Engineer: The target is an antibiotic biosynthesis monooxygenase from a Verrucomicrobiota bacterium, possibly just one domain.

Target sequence: MNPLLSQIRGQLPNETVPFGLLFQAKIIEGKRAAFIDAAHAAQEATEKEPGNIFYRFFWDAQDPLQYVLLEAWQDFGALVSHFETSHFSRFGEEVQSLREGSPTVEVLLDL

Our starting 80-residue minibinder: PRPLSPKLRKAFNLLDRYHTQVLEEDGETPEDVRDMDEAIAPLRAALEANDASESPEIIKGLFRAEDRVMARKRARRAAQ

Backbone model:
Amino acid sequence: MNPLLSQIRGQLPNETVPFGLLFQAKIIEGKRAAFIDAAHAAQEATEKEPGNIFYRFFWDAQDPLQYVLLEAWQDFGALVSHFETSHFSRFGEEVQSLREGSPTVEVLLDL
Amino acid sequence: PRPLSPKLRKAFNLLDRYHTQVLEEDGETPEDVRDMDEAIAPLRAALEANDASESPEIIKGLFRAEDRVMARKRARRAAQ
């Protein structure tokens, strides 16, 4: 299992509860336009997934290089399916050179 | 009633800051402003009341308003 999926699963009481994810990371200076294009493509594709409740990129108004991704999924199986899509893989490949380091992730159980 | 966890409160605060930026980035109309003002009000009320009960509906409502605003912006840009 993907290490991130394992980390998230470990924070869920079971595989049937809905949950949210809050990702935060920094965009490399000068790469914001390219990142936004990649993020919009990922957002459009992900919103069509049946188990997705919402999936939206936005940025911290106080720092436009700090992006936020807020997600909600009907259950863990829906997130696993998301990780298997081509648009998930493409987004990961596209943004690897556009962000500084890895995102932080927080699991939202009270959603 | 469920209080907002620190993580969900953080997400709500980030959304509140972001929504003002959506209105300020391009030539928005009174309809754009109204859509975002109406959509953010439930989020601000939940923050004030410390009440997580409607969180997914509040967040989805904000995103739908953003979608309407952005669709109108795209239409205006295409007409130029």

What is the site like?

Analyst: The target offers hydrophobic strand residues, including Leu22, Phe54, Phe58, Val68 and Leu70, alongside charged Arg56, Asp60, Glu106 and Asp110. The binder's first and third helices lie against them. Every structure and outcome here is computed, with nothing measured in a lab.

Engineer: Tell me what phenylalanine in place of binder Glu25, which has no stable target contact, does to predicted affinity.

Analyst: Lowers it sharply. Phe25 makes no stable contact either, so the contacts don't explain the loss.

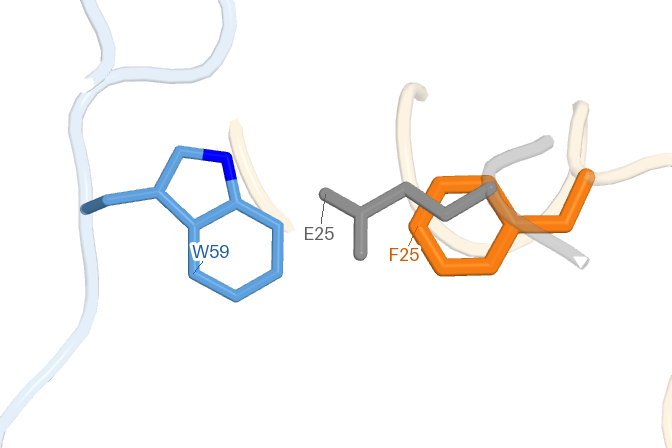
Phenylalanine in place of Glu25 near target Trp59, with the old binder overlaid on the new pose, the old side chain gray, the new orange and target residues blue. The close-ups each come from a single predicted structure, whose polar contacts are dashed; the text counts only contacts that most of the models share.

Engineer: Binder Pro56 rests on target Leu111. Does valine in its place retain less predicted affinity than the baseline?

Analyst: No, it holds more, and becomes the baseline. Val56 touches target Phe54 as well as Leu111, and binder Ser55 now meets Leu111. Branched valine probably fits this hydrophobic patch better, even though binder Arg17 loses its salt bridge to target Asp60 and binder Lys60 leaves target Ile53 and Phe54.

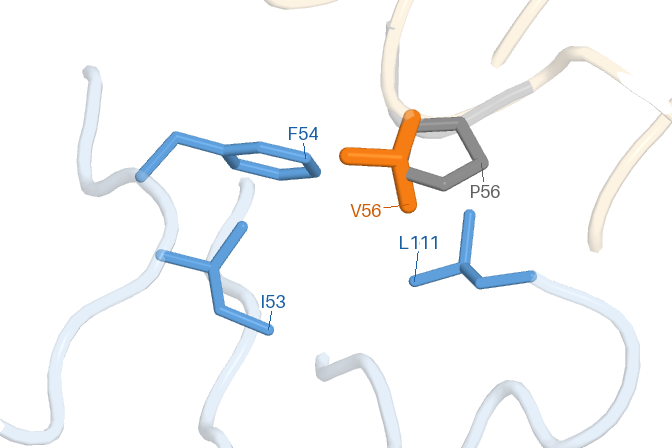
Valine in place of Pro56, with target Ile53, Phe54 and Leu111.

Engineer: Judge glutamine in place of Ala52, which grazes target Asp110: does predicted binding drop?

Analyst: No, it holds steady. Gln52 hydrogen-bonds to the target backbone at Leu109 and Asp110, but binder Ser5 and Leu8 release Asp110, perhaps an even trade.

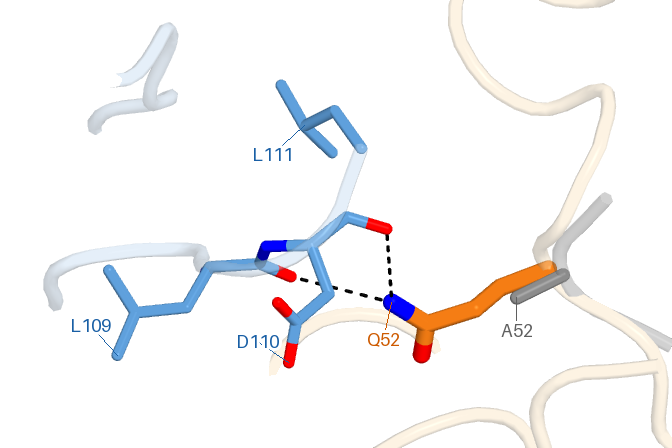
Glutamine in place of Ala52, with target Leu109, Asp110 and Leu111.

Engineer: How would leucine in place of Asp16, which sits off the interface, change the modelled interaction?

Analyst: It likely wouldn't. Leu16 finds nothing on the target to pack against.

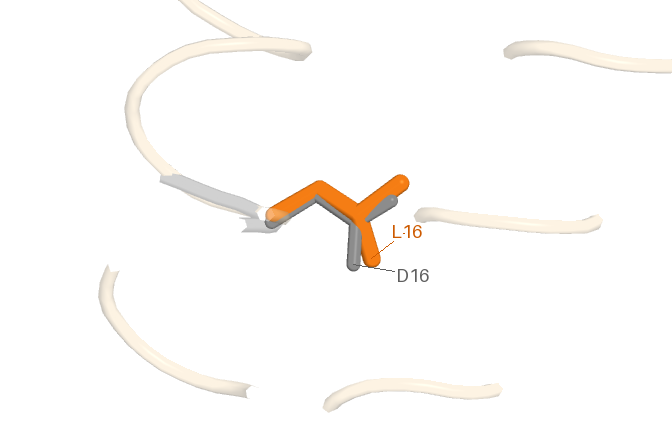
Leucine in place of Asp16, with no target residue nearby.

Engineer: Binder His19 and Glu24 lack lasting target contacts. What do phenylalanine and aspartate in their respective places do to predicted affinity?

Analyst: They leave it about unchanged, and neither engages the target. Val56 remains the only change kept.

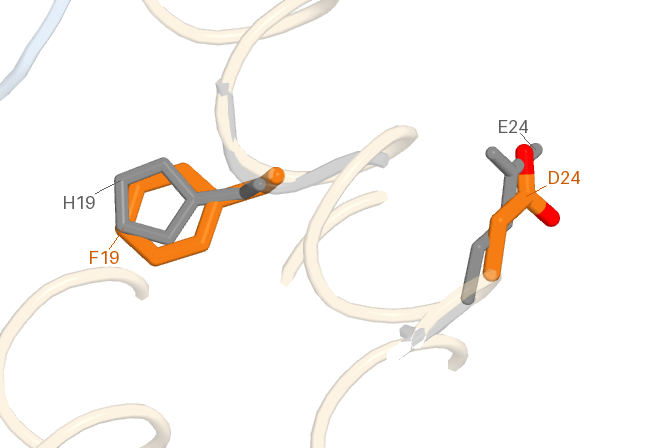
Phenylalanine in place of His19 and aspartate in place of Glu24, with no target residue nearby.

Engineer: Leu4 brushes target Asp110, and Leu14 contacts target Leu22, Phe58 and Val68. With lysine in place of Leu4 and isoleucine in place of Leu14, is less affinity predicted?

Analyst: Yes, it retains less, so both are dropped. Lys4 still only brushes Asp110, while Ile14 keeps Leu22 and Val68 but misses Phe58. Branching near the backbone may suit this spot poorly, though either change could be responsible.

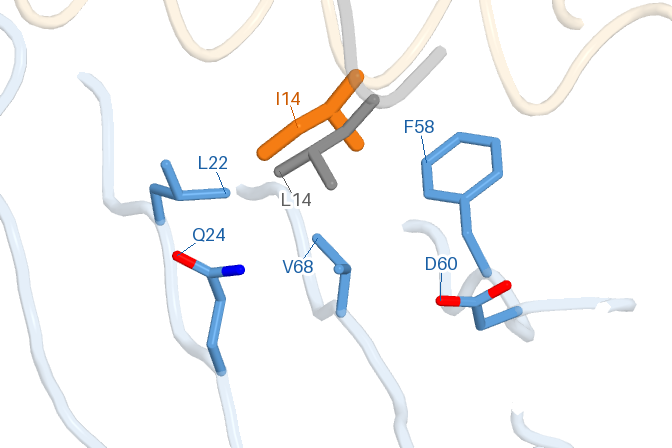
Isoleucine in place of Leu14, with target Leu22, Phe58 and Val68.

Engineer: Judge phenylalanine in place of His19 with alanine in place of Gly27, both positions without steady target contact: does predicted binding drop?

Analyst: No, it climbs, and both join the baseline. Neither engages the target, but binder Lys60 regains target Phe54, and binder Phe63 shifts from target Phe54 to Phe58. Phe19 brought no gain alongside Asp24, so Ala27 may help by stiffening its loop, but neither change appears alone.

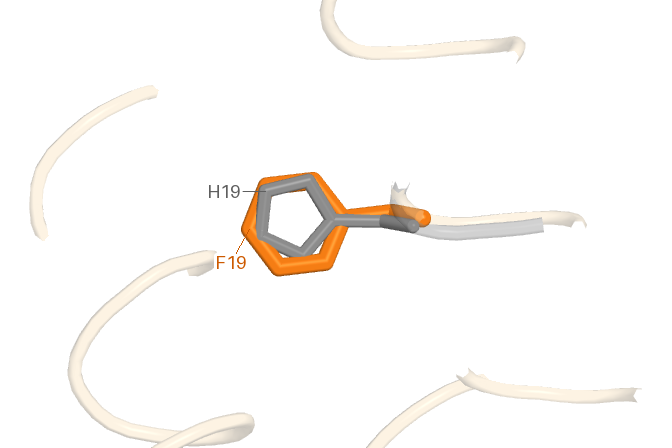
Phenylalanine in place of His19, with no target residue nearby.

Engineer: Ser5 hydrogen-bonds to target Asp110 through its side chain and backbone. How would isoleucine in its place change the modelled interaction?

Analyst: Hardly at all. Ile5 gives up those bonds and leans on target Leu109, which may compensate.

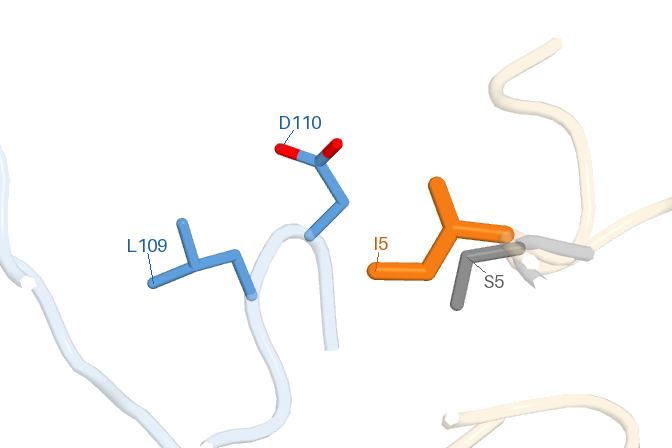
Isoleucine in place of Ser5, with target Leu109 and Asp110.

Engineer: Ala11 lightly touches target Leu22 and Leu70. Tell me what proline in its place does to predicted affinity.

Analyst: Leaves it unchanged. Pro11 nestles against both, but binder Leu15 loses Leu70. Proline's tendency to strain helices may also offset the closer packing.

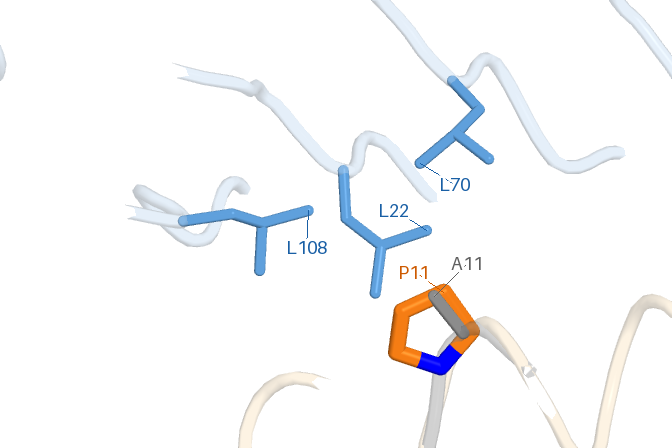
Proline in place of Ala11, with target Leu22, Leu70 and Leu108.

Engineer: Leu8 lies against target Asp110. Lys10 touches target Leu22, hydrogen-bonds to Gln24 and forms a salt bridge with Glu106. Do isoleucine in place of Leu8 and glutamate in place of Lys10 retain less predicted affinity?

Analyst: No, about the same. Ile8 moves to target Leu108 and Leu111. Glu10 keeps Leu22 and Gln24, while binder Lys7 takes over the salt bridge, possibly cushioning the charge reversal.

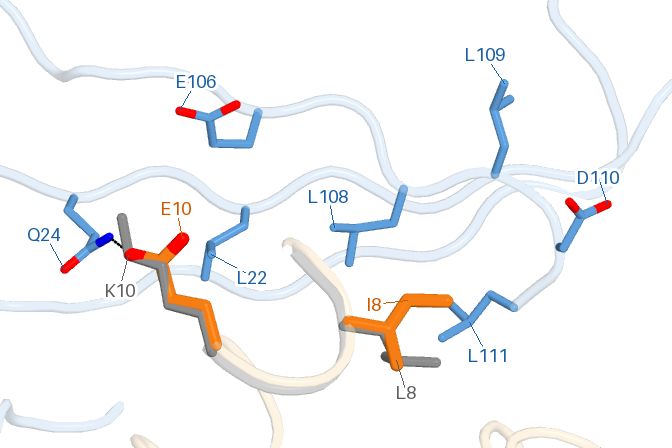
Isoleucine in place of Leu8 and glutamate in place of Lys10, with target Leu22, Gln24, Glu106, Leu108 and Leu111.

Engineer: Judge tryptophan in place of Gln21, which rests on target Ala61: does predicted binding drop?

Analyst: No, it holds steady. Trp21 only skims Ala61, suggesting little use for bulk at this edge.

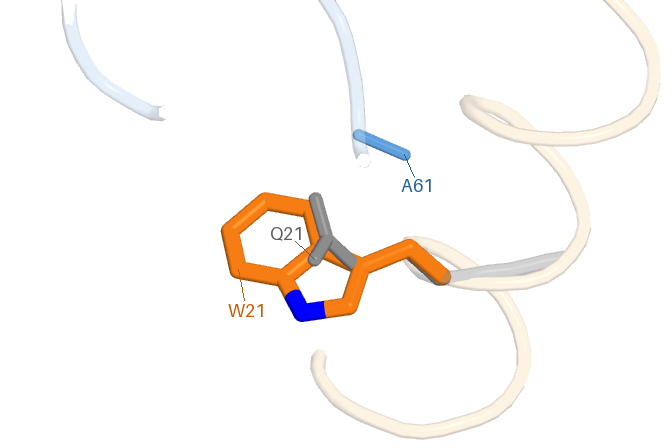
Tryptophan in place of Gln21, with target Ala61.

Engineer: Arg17 contacts target Gln62, and Tyr18 lies on target Phe58 and Trp59. How would leucine in place of each change the modelled interaction?

Analyst: It would weaken it greatly. Leu17 just grazes target Asp60, and Leu18 meets Phe58 and Asp60 but loses Trp59. Binder Lys10 also leaves target Leu22 and Gln24, and binder Leu14 leaves Phe58. Losing the aromatic ring and putting hydrophobic groups beside an acid could both hurt, but their effects can't be separated.

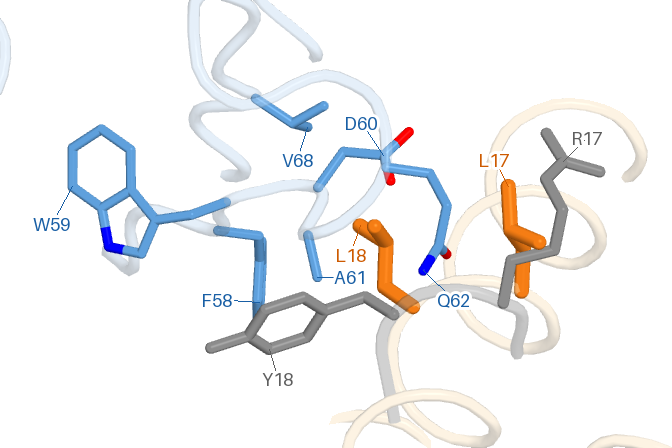
Leucine in place of both Arg17 and Tyr18, with target Phe58, Trp59, Asp60 and Gln62.

Engineer: Lys7 touches target Glu106, and Leu8 touches target Asp110. What do glutamine in place of Lys7 and lysine in place of Leu8 do to predicted affinity?

Analyst: They leave it level. Gln7 keeps Glu106. Lys8 hydrogen-bonds to the target backbone at Leu109 and Asp110, perhaps replacing the bonds binder Ser5 loses.

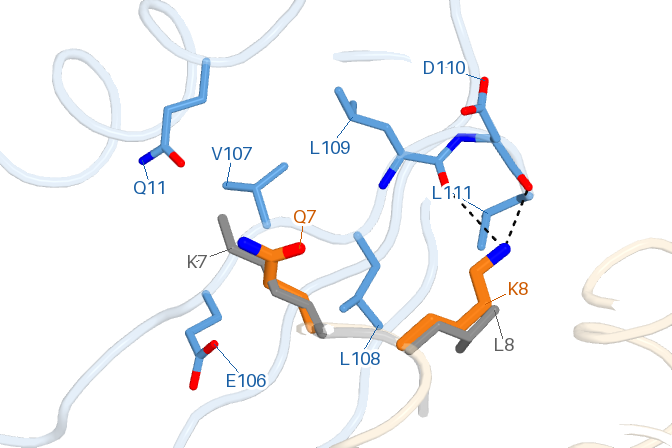
Glutamine in place of Lys7 and lysine in place of Leu8, with target Glu106, Leu109 and Asp110.

Engineer: Arg2 hydrogen-bonds to the backbone of target Asp110. Does threonine in its place retain less predicted affinity?

Analyst: No, it retains the same. The shorter Thr2 scarcely reaches Asp110, so that bond seems dispensable.

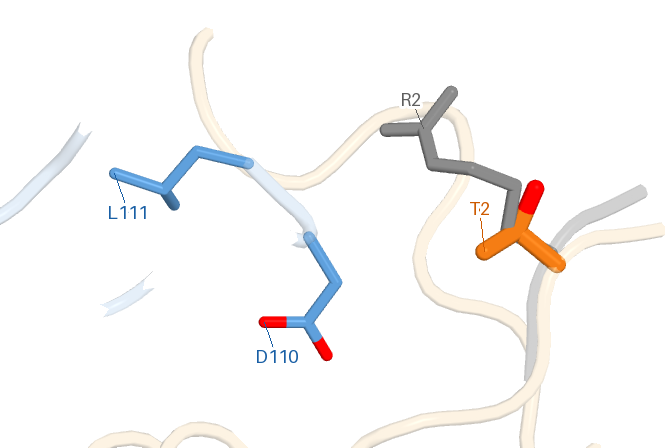
Threonine in place of Arg2, with target Asp110 and Leu111.

Engineer: Lys10 meets target Leu22, Gln24 and Glu106, while binder Ile58 has no stable contact. Judge arginine in place of Lys10 with valine in place of Ile58: does predicted binding drop?

Analyst: No, it holds. Arg10 keeps only the Glu106 salt bridge, and Val58 stays off the interface. The lysine's other contacts appear nonessential.

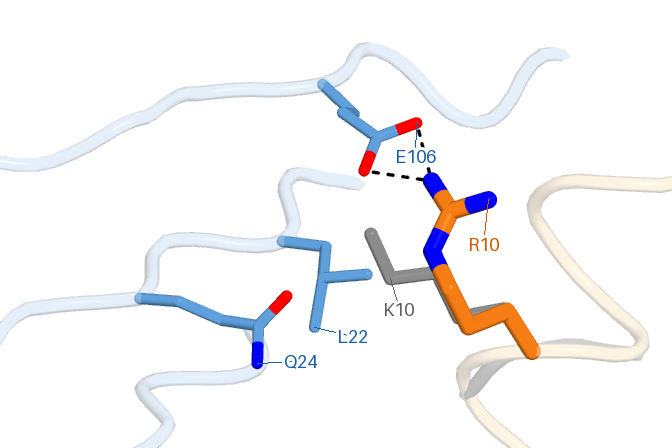
Arginine in place of Lys10, with target Leu22, Gln24 and Glu106.

Engineer: Ser55 touches target Leu111, and Ile59 sits on target Phe54 and Leu70. How would valine in place of Ser55 and tyrosine in place of Ile59 change the modelled interaction?

Analyst: They likely wouldn't. Val55 loosens from Leu111, while Tyr59 keeps both partners, so that patch apparently accepts a ring too.

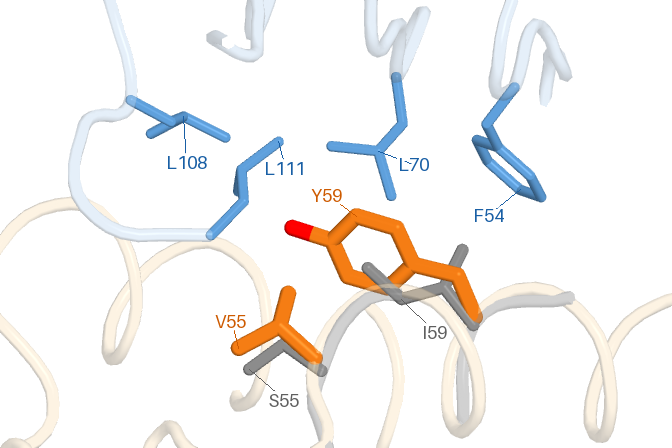
Valine in place of Ser55 and tyrosine in place of Ile59, with target Phe54, Leu70 and Leu111.

Engineer: Leu8 contacts target Asp110, and Phe63 contacts target Arg56 and Phe58. Tell me what isoleucine in place of Leu8 and methionine in place of Phe63 do to predicted affinity.

Analyst: They leave it unchanged. Ile8 shifts to target Leu111. Met63 keeps both partners, adds target Phe54 and hydrogen-bonds through its backbone to Arg56. Losses may balance this: binder Ser5 releases Asp110 and binder Leu14 leaves Phe58.

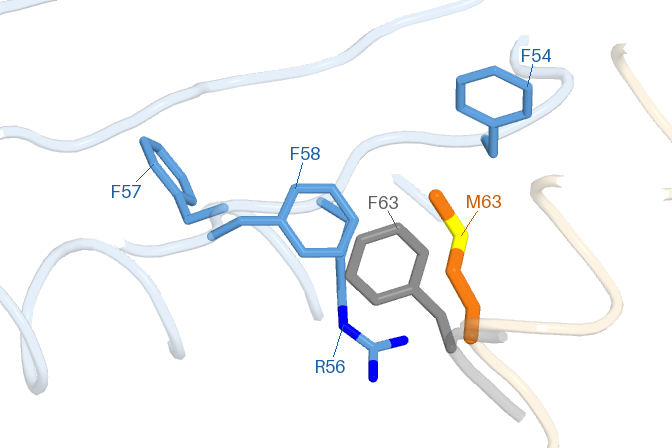
Methionine in place of Phe63, with target Phe54, Arg56 and Phe58.

Engineer: Lys10 meets target Leu22, Gln24 and Glu106, and Leu14 rests on target Phe58 and Val68. Do arginine in place of Lys10 and lysine in place of Leu14 retain less predicted affinity?

Analyst: No, about the same. Arg10 keeps just the salt bridge. Lys14 lies along Phe58, hydrogen-bonds to Gln24 and pairs with target Asp60. Its long, flexible chain may preserve packing that isoleucine misses.

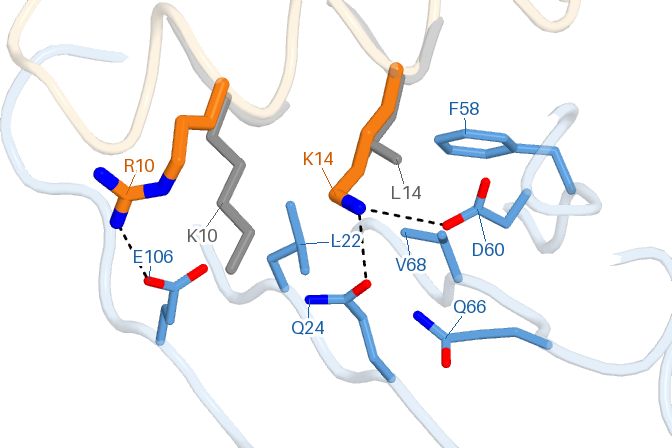
Arginine in place of Lys10 and lysine in place of Leu14, with target Gln24, Phe58, Asp60 and Glu106.

Engineer: Which design is best overall?

Analyst: The one with valine in place of Pro56, phenylalanine in place of His19 and alanine in place of Gly27. Its predicted binding is far better than the start's, with a confidently modelled interface.

Final sequence: PRPLSPKLRKAFNLLDRYFTQVLEEDAETPEDVRDMDEAIAPLRAALEANDASESVEIIKGLFRAEDRVMARKRARRAAQ

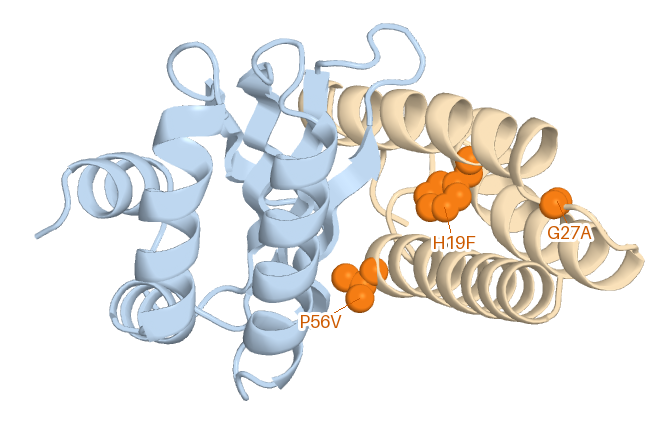
The final complex, target pale blue and binder pale orange, with changed side chains as orange spheres.

Engineer: So what does this target want from a binder?

Analyst: The predictions favor hydrophobic cover for its strands: binder Val56 on target Phe54 and Leu111, isoleucine or tyrosine at 59 on target Phe54 and Leu70, and binder Leu15 with phenylalanine or methionine at 63 on target Phe58. Position 14 accepts leucine or lysine, and Tyr18 with Arg17 suits the target stretch from Phe58 to Gln62. Binder Glu66 and Asp67 pair with target Arg56, though no design probes them. Contacts around target Glu106 and Asp110 look interchangeable.

Away from the interface, the predictions favor Phe19 with Ala27. They argue against phenylalanine at 25, leucines at both 17 and 18, and lysine at 4 combined with isoleucine at 14.